# Minibinder design against a Mesorhizobium LprI-domain protein

The target was the lysozyme inhibitor LprI N-terminal domain-containing protein from an unclassified Mesorhizobium.

Target sequence: MLKRWIGLCLLGLATFLPRHALAEQPKSDPRGAVLCAWMIYTEIEAVGETCSPEQDRDFLVFLQSQIDRIKAFIVRNSDTTPSALEDQQRRVREIAAKRRSASCQPEGDGMQLYSSIRSLDRRQIIAEMDKLLEVDREPLASPCL

Starting minibinder: QSPMTKIIIKIAMKKIKVLKQNPNLNSLVIQFAKGLKEEVTEPGEKKDLKDMLEEVKDYAEDHGEDELADQVQDILDEV

The two are predicted to dock like this:
């Protein structure tokens, strides 16, 4: 009696698992997408460097400190090198500066993101970054919001 | 799909076009492509994603990055 119902339960579990677990390639991080944060923060910093007033300079230094935390996470959790990420950030800054008129459009995508992050309390930004980076894992790009 | 998500999708597609130029970032190109596949829902965005992935694949082939081109094709097949 006991052996028969145990065997039926194991067979039922096996039929469920192949349909979901074995075929699934989870590309969504329930803790948040570190690559999305890197993309958004580097874009925001480049727009800020190009477009923001002098009084935002301390905020840009703060943003760079958070970007440095994200870069460190990516380097320790992937095959990506620090120099590759630094070169990419420099490239993003150069593009924003070369296209200043487009980058600084008040209704443009970059300025909308910059204004959103600039309006936040820095302690809130730190707290969210702490949660995002607390557990080492493969850096993913989904979900962005 | 929220307005912020649409902005992020546009930025991600722009970022991939630059990232593909550095072979040391190929793993990030693939992760962004996979993330875009999951986030893109509108038919116009799907067309833009397919066009961008074809551009990345062609660039990879032109520069001897055959593994990247194959991985991008696998993602293209799912879009």
């Amino acid at each position: 009696m006991l052996k028969r119902w145990i065997g039926l339960c194991l067979l039922g579990l096996a039929t469920f698992l192949p349909r979901h677990a074995l075929a699934e390639q989870p590309k969504s991080d329930p803790r948040g997408a570190v690559l999305c944060a890197w993309m958004i923060y580097t874009e925001i910093e480049a727009v800020g460097e190009t477009c923001s007033p002098e009084q935002d300079r301390d905020f840009l230094v703060f943003l760079q400190s958070q970007i440095d935390r994200i870069k460190a996470f990516i380097v320790r959790n992937s095959d990506t090198t620090p120099s590759a990420l630094e070169d990419q950030q420099r490239r993003v800054r150069e593009i924003a500066a070369k296209r200043r008129s487009a980058s600084c459009q008040p209704e443009g995508d970059g300025m909308q993101l910059y204004s959103s992050i600039r309006s936040l309390d820095r302690r809130q930004i730190i707290a969210e970054m702490d949660k995002l980076l607390e557990v080492d894992r493969e850096p993913l790009a989904s979900p962005c919001l | 799909q929220s307005p912020m998500t649409k902005i992020i999708i546009k930025i991600a597609m722009k970022k991939i076009k630059v990232l593909k130029q550095n072979p040391n970032l190929n793993s990030l190109v693939i992760q962004f492509a996979k993330g875009l596949k999951e986030e893109v829902t509108e038919p116009g965005e799907k067309k833009d994603l397919k066009d961008m992935l074809e551009e990345v694949k062609d660039y990879a082939e032109d520069h001897g990055e055959d593994e990247l081109a194959d991985q991008v094709q696998d993602i293209l097949d799912e879009v």

Nothing was assayed; all structures and effects on binding were model predictions.

## Round 1: A12K

The A12K mutation in binder helix 1 was predicted to hurt binding. Alanine had rested against target M39, and with lysine the complex could not be placed reliably. A charge may have suited this nonpolar spot poorly.

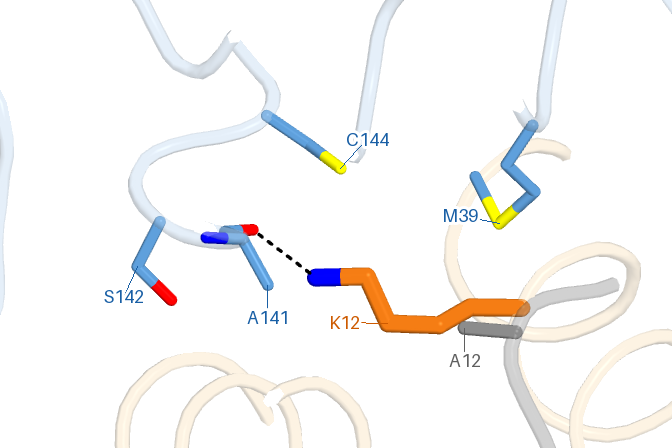
A12K near target M39, A141, S142 and C144, with the old side chain gray, the new one orange and target residues blue. The close-ups each come from a single predicted structure, whose polar contacts are dashed; the text follows the consensus of the predictions, so the two can differ.

## Round 2: K14L

Variant K14L gave a large loss in predicted affinity. The helix 1 lysine had formed a salt bridge with target E43, which leucine cannot do. That probably contributed, although the variant's pose was too uncertain to tell.

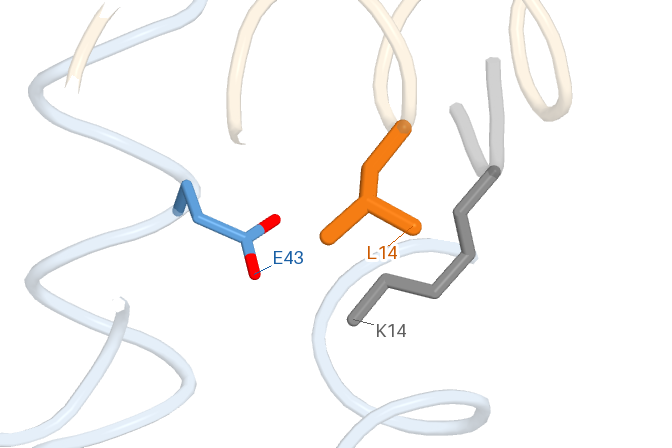
K14L beside target E43.

## Round 3: A12Y

The A12Y variant was expected to bind the target worse, so the starting sequence remained the working design. No dependable pose emerged. A rigid aromatic ring may have fitted badly where alanine had met target M39.

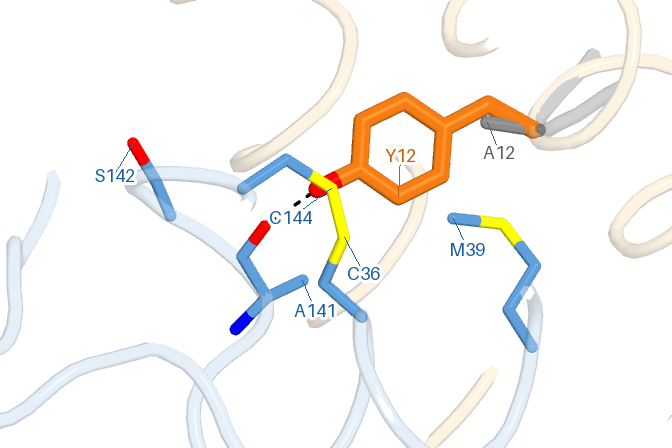
A12Y with target C36, M39, A141, S142 and C144.

## Round 4: I11L

The I11L mutation helped predicted binding and was carried forward. In helix 1, leucine kept isoleucine's packing against target M39 and E43 but left L113. Binder K15 traded a hydrogen bond to target T42 for contact with W38. Moving the side-chain branch away from the backbone may have improved the fit.

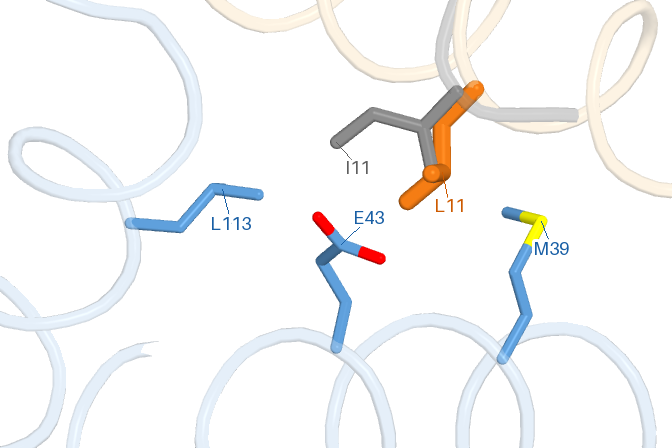
I11L with target M39, E43 and L113.

## Round 5: A12M

Variant A12M brought a large predicted affinity gain and became the working design. Methionine retained the contact with target M39 and also reached C144, while binder V18 met target R91. An uncharged, flexible chain apparently filled space that lysine and tyrosine could not use.

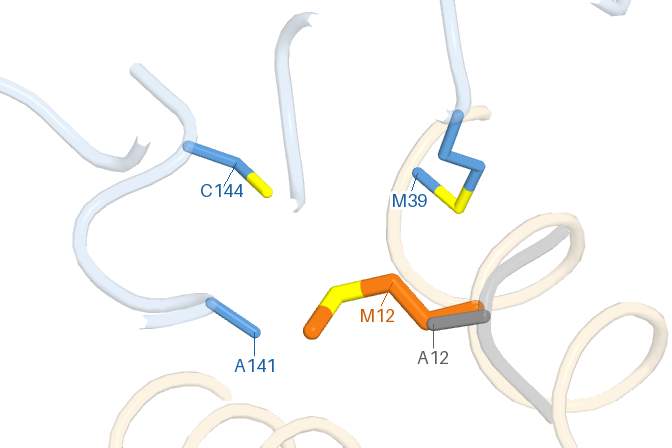
A12M with target M39, A141 and C144.

## Round 6: L11N

The L11N variant was modelled to bind far worse and was dropped. Leucine had lain against target M39 and E43, whereas asparagine yielded no trustworthy pose. A short polar amide was probably a poor substitute for that nonpolar packing.

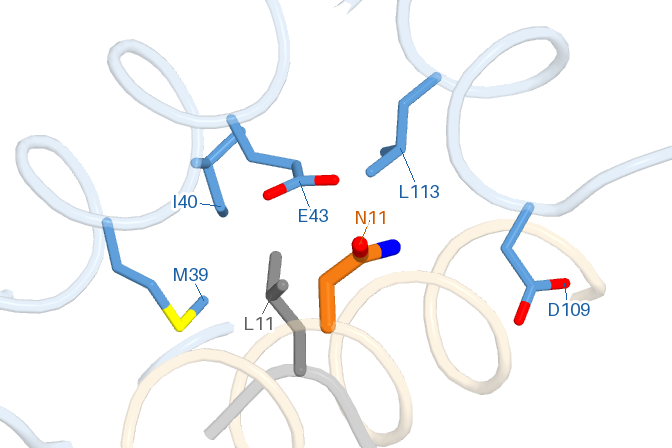
L11N amid target M39, I40, E43, D109 and L113.

## Round 7: L25S

The L25S mutation in helix 2 hurt predicted binding badly and was discarded. Leucine had covered target A84 and Q88, but serine held no lasting contact, presumably being too small and polar. Binder L19 also lost target W38, and new contacts from binder T5 and L11 did not compensate.

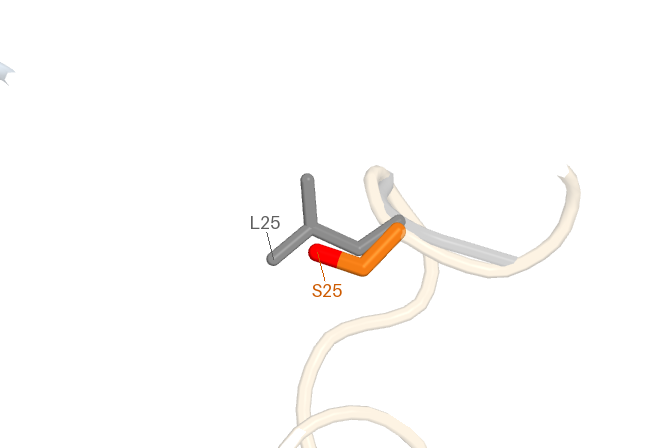
L25S, with the old binder laid onto the new pose and no target residue close enough to draw.

## Round 8: K14E

Variant K14E showed a loss of computed affinity and was not kept. Lysine only grazed target E43 in this working design, and glutamate made no stable contact. Binder K15 also left target W38. Placing a negative charge near target E43 was plausibly unfavorable.

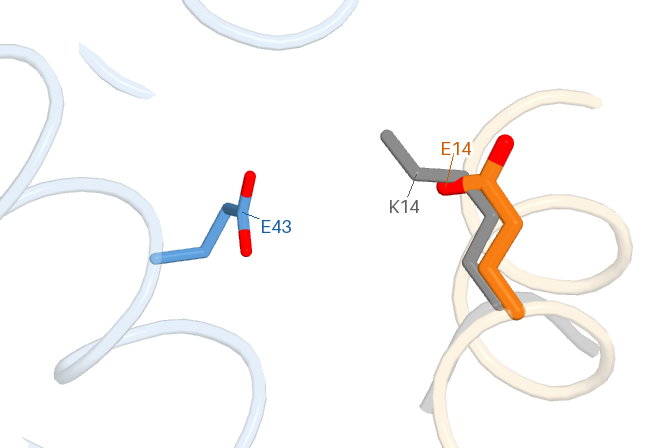
K14E beside target E43.

## Round 9: M4V

The M4V variant was predicted to bind much worse and was set aside. Near the start of helix 1, methionine had spanned target L113 and L145, while valine touched only L145. The shorter chain seemed unable to cover this hydrophobic patch.

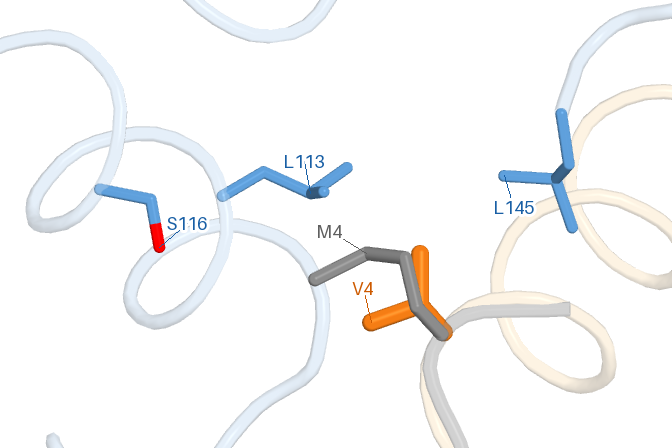
M4V with target L113, S116 and L145.

## Round 10: L11W

The L11W mutation sharply weakened modelled binding and was rejected. Tryptophan kept target M39 and E43 and added I40. However, binder I8 lost target I40, and target D109 lost both its packing with binder I7 and its salt bridge with binder K10. The bulky ring likely displaced its neighbors.

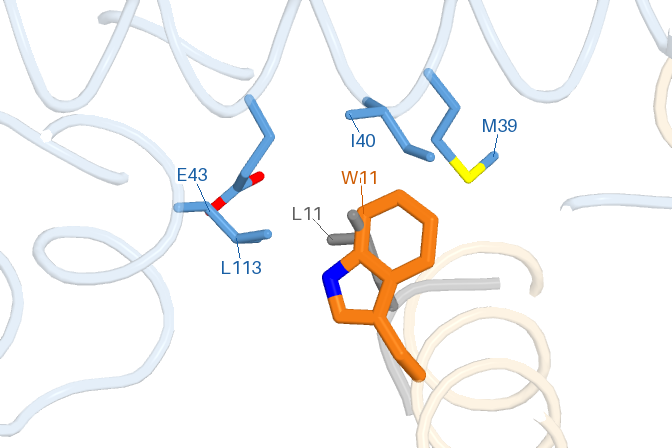
L11W with target M39, I40, E43 and L113.

## Round 11: I8M

Variant I8M produced a large drop in predicted affinity, so isoleucine stayed. This helix 1 position still touched target I40 and C144 but exchanged L145 for L113, and binder E38 lost target K27. Side-chain shape may have mattered, but the contacts did not explain so large a loss.

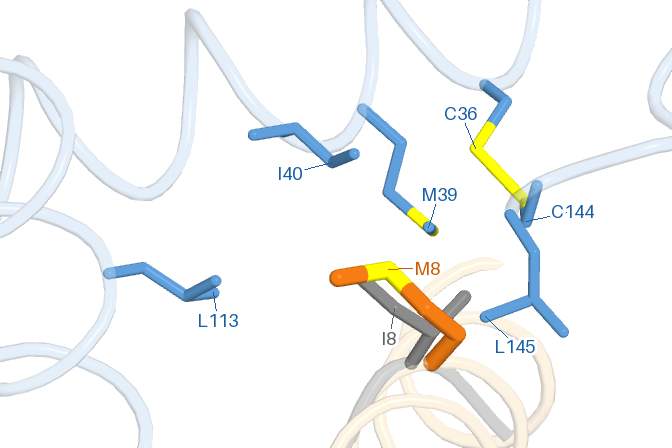
I8M among target residues including I40, L113, C144 and L145.

## Round 12: L19M

The L19M variant was expected to bind better and became the working design. Late in helix 1, methionine met target W38 and Q88 just as leucine had. The gain may have come from shifts nearby: binder T5, K15 and V18 picked up target L145, V92 and I95 respectively, although binder M4 lost target L145 and binder K15 lost target W38.

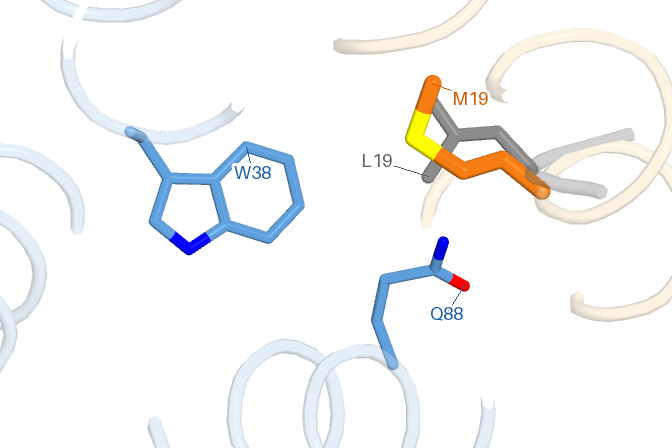
L19M with target W38 and Q88.

## Round 13: K15N, F32I and E39M

Together, K15N, F32I and E39M improved predicted binding, and all were carried forward. Binder N15 stayed against target M39 and hydrogen-bonded to Q88, giving up lysine's contact with V92 and salt bridge with E43.

In helix 2, I32 kept phenylalanine's contacts with target L35, M39 and A141 but not W38. The binder's new M39 leaned on target C144, replacing glutamate's hydrogen bonds to target S142 and the C144 backbone. No mutation was tested alone, so none could be given the credit.

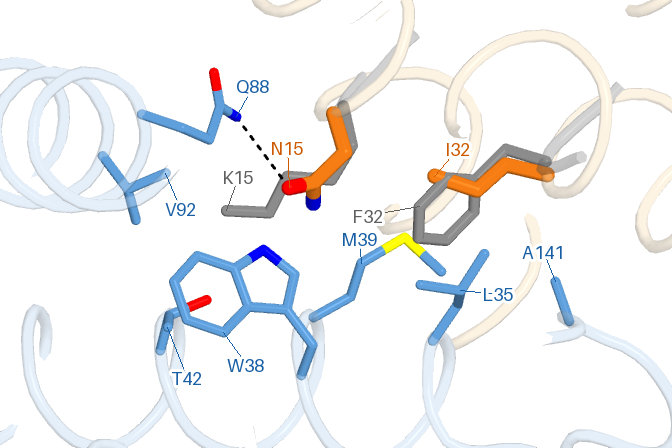
F32I and K15N with target L35, W38, M39, T42, Q88, V92 and A141.

## Round 14: N24L, L25T and L28D

Combining N24L, L25T and L28D caused a large predicted affinity loss, and the set was dropped. In helix 2, N24 had skimmed target D79, T80, T81 and A84. Binder L25 had rested on target A84, and binder L28 on target L35, I74 and T80. The variant had no reliable pose. Aspartate in that largely nonpolar patch was a plausible cause, but its effect was not isolated.

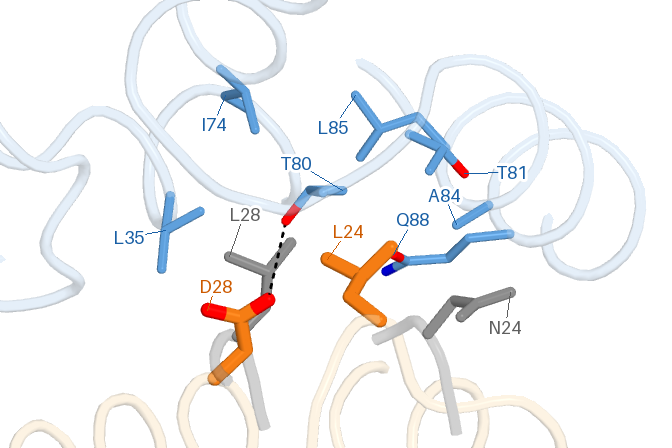
L28D and N24L with target residues including L35, I74, T80, T81 and A84.

## Round 15: K10A

The K10A variant was modelled to bind about as well, and the working design kept lysine. Alanine removed this helix 1 position's salt bridge with target D109, while binder L25 gained target Q88. Either the bridge contributed little or the new packing offset its loss.

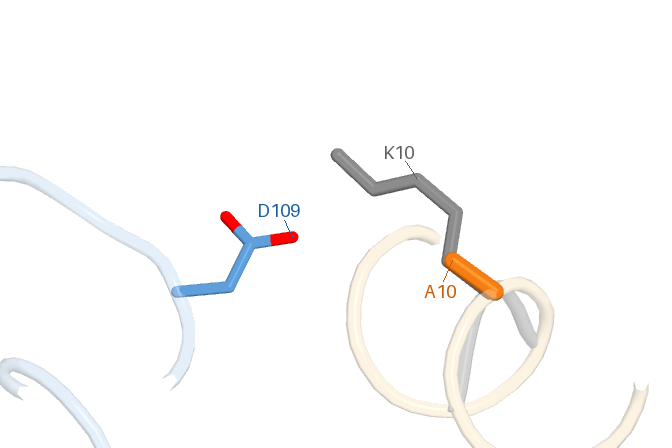
K10A beside target D109.

## Round 16: I32M

The I32M mutation was neutral for predicted binding and was not adopted. Methionine held target L35 and M39 but lost A141. Binder N22 gained a hydrogen bond to target D87, and binder L25 reached target Q88. Position 32 appeared to tolerate different hydrophobic shapes.

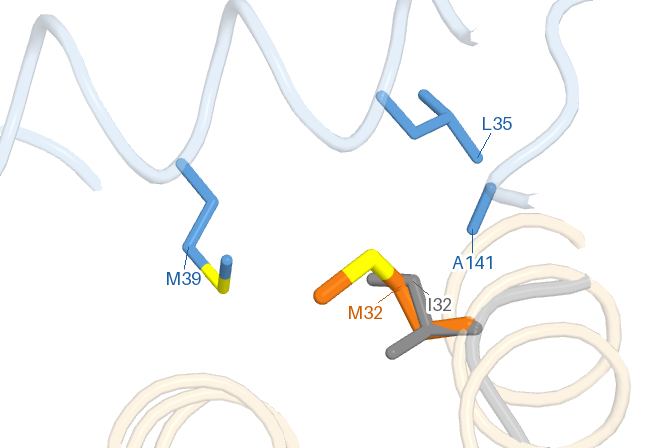
I32M with target L35, M39 and A141.

## Round 17: K14R, N15F and N24D

The variant carrying K14R, N15F and N24D roughly matched the working design in computed affinity and did not replace it. Arginine only brushed target E43 and D109, losing lysine's salt bridge. Phenylalanine extended asparagine's footprint from target M39 and Q88 to W38, T42 and V92, while binder position 24 stayed peripheral. Binder M4 and I8 both lost target L145, so gains and losses may have cancelled.

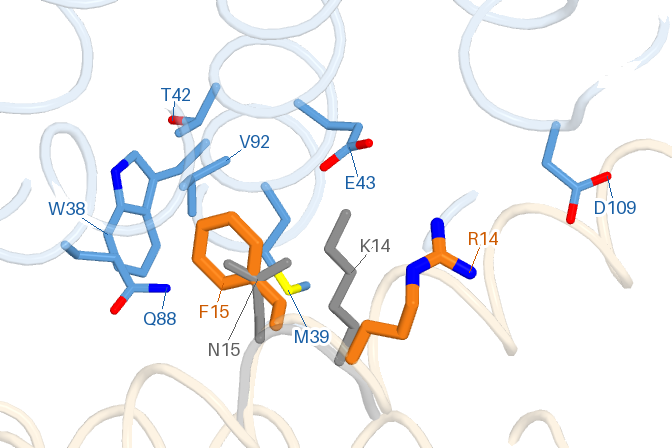
N15F and K14R with target W38, M39, T42, E43, Q88, V92 and D109.

## Final design

The best design came from round 13 and was predicted to bind far better than the start. It carried I11L, A12M, K15N, L19M, F32I and E39M.

Final sequence: QSPMTKIIIKLMMKNIKVMKQNPNLNSLVIQIAKGLKEMVTEPGEKKDLKDMLEEVKDYAEDHGEDELADQVQDILDEV

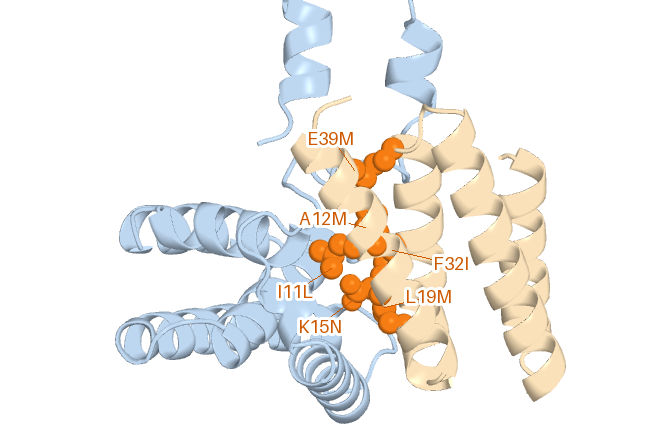
The final complex, with the target pale blue, the binder pale orange and side chains that differ from the start as orange spheres.

## What the predictions favored

The predictions favored a closely fitted hydrophobic face on binder helix 1, against target M39, I40, L113, C144 and L145. That meant a long methionine at binder position 4, isoleucine at 8, leucine at 11 and a flexible methionine at 12. Methionine was also preferred at 19, beside target Q88.

On helix 2, the favored design had leucines at 25 and 28 covering target A84, L35 and I74, with isoleucine or methionine at 32. Binder N15 and M39 were supported only as part of a combination. A positive side chain at binder position 14, near target E43, was preferred, whereas the salt bridge from binder K10 appeared dispensable.

The predictions argued against shortening binder residue 4, methionine at 8, a polar or very bulky residue at 11, lysine or tyrosine at 12, and leucine or glutamate at 14. They also disfavored small polar or charged replacements for the helix 2 leucines, although position 28 was changed only alongside others.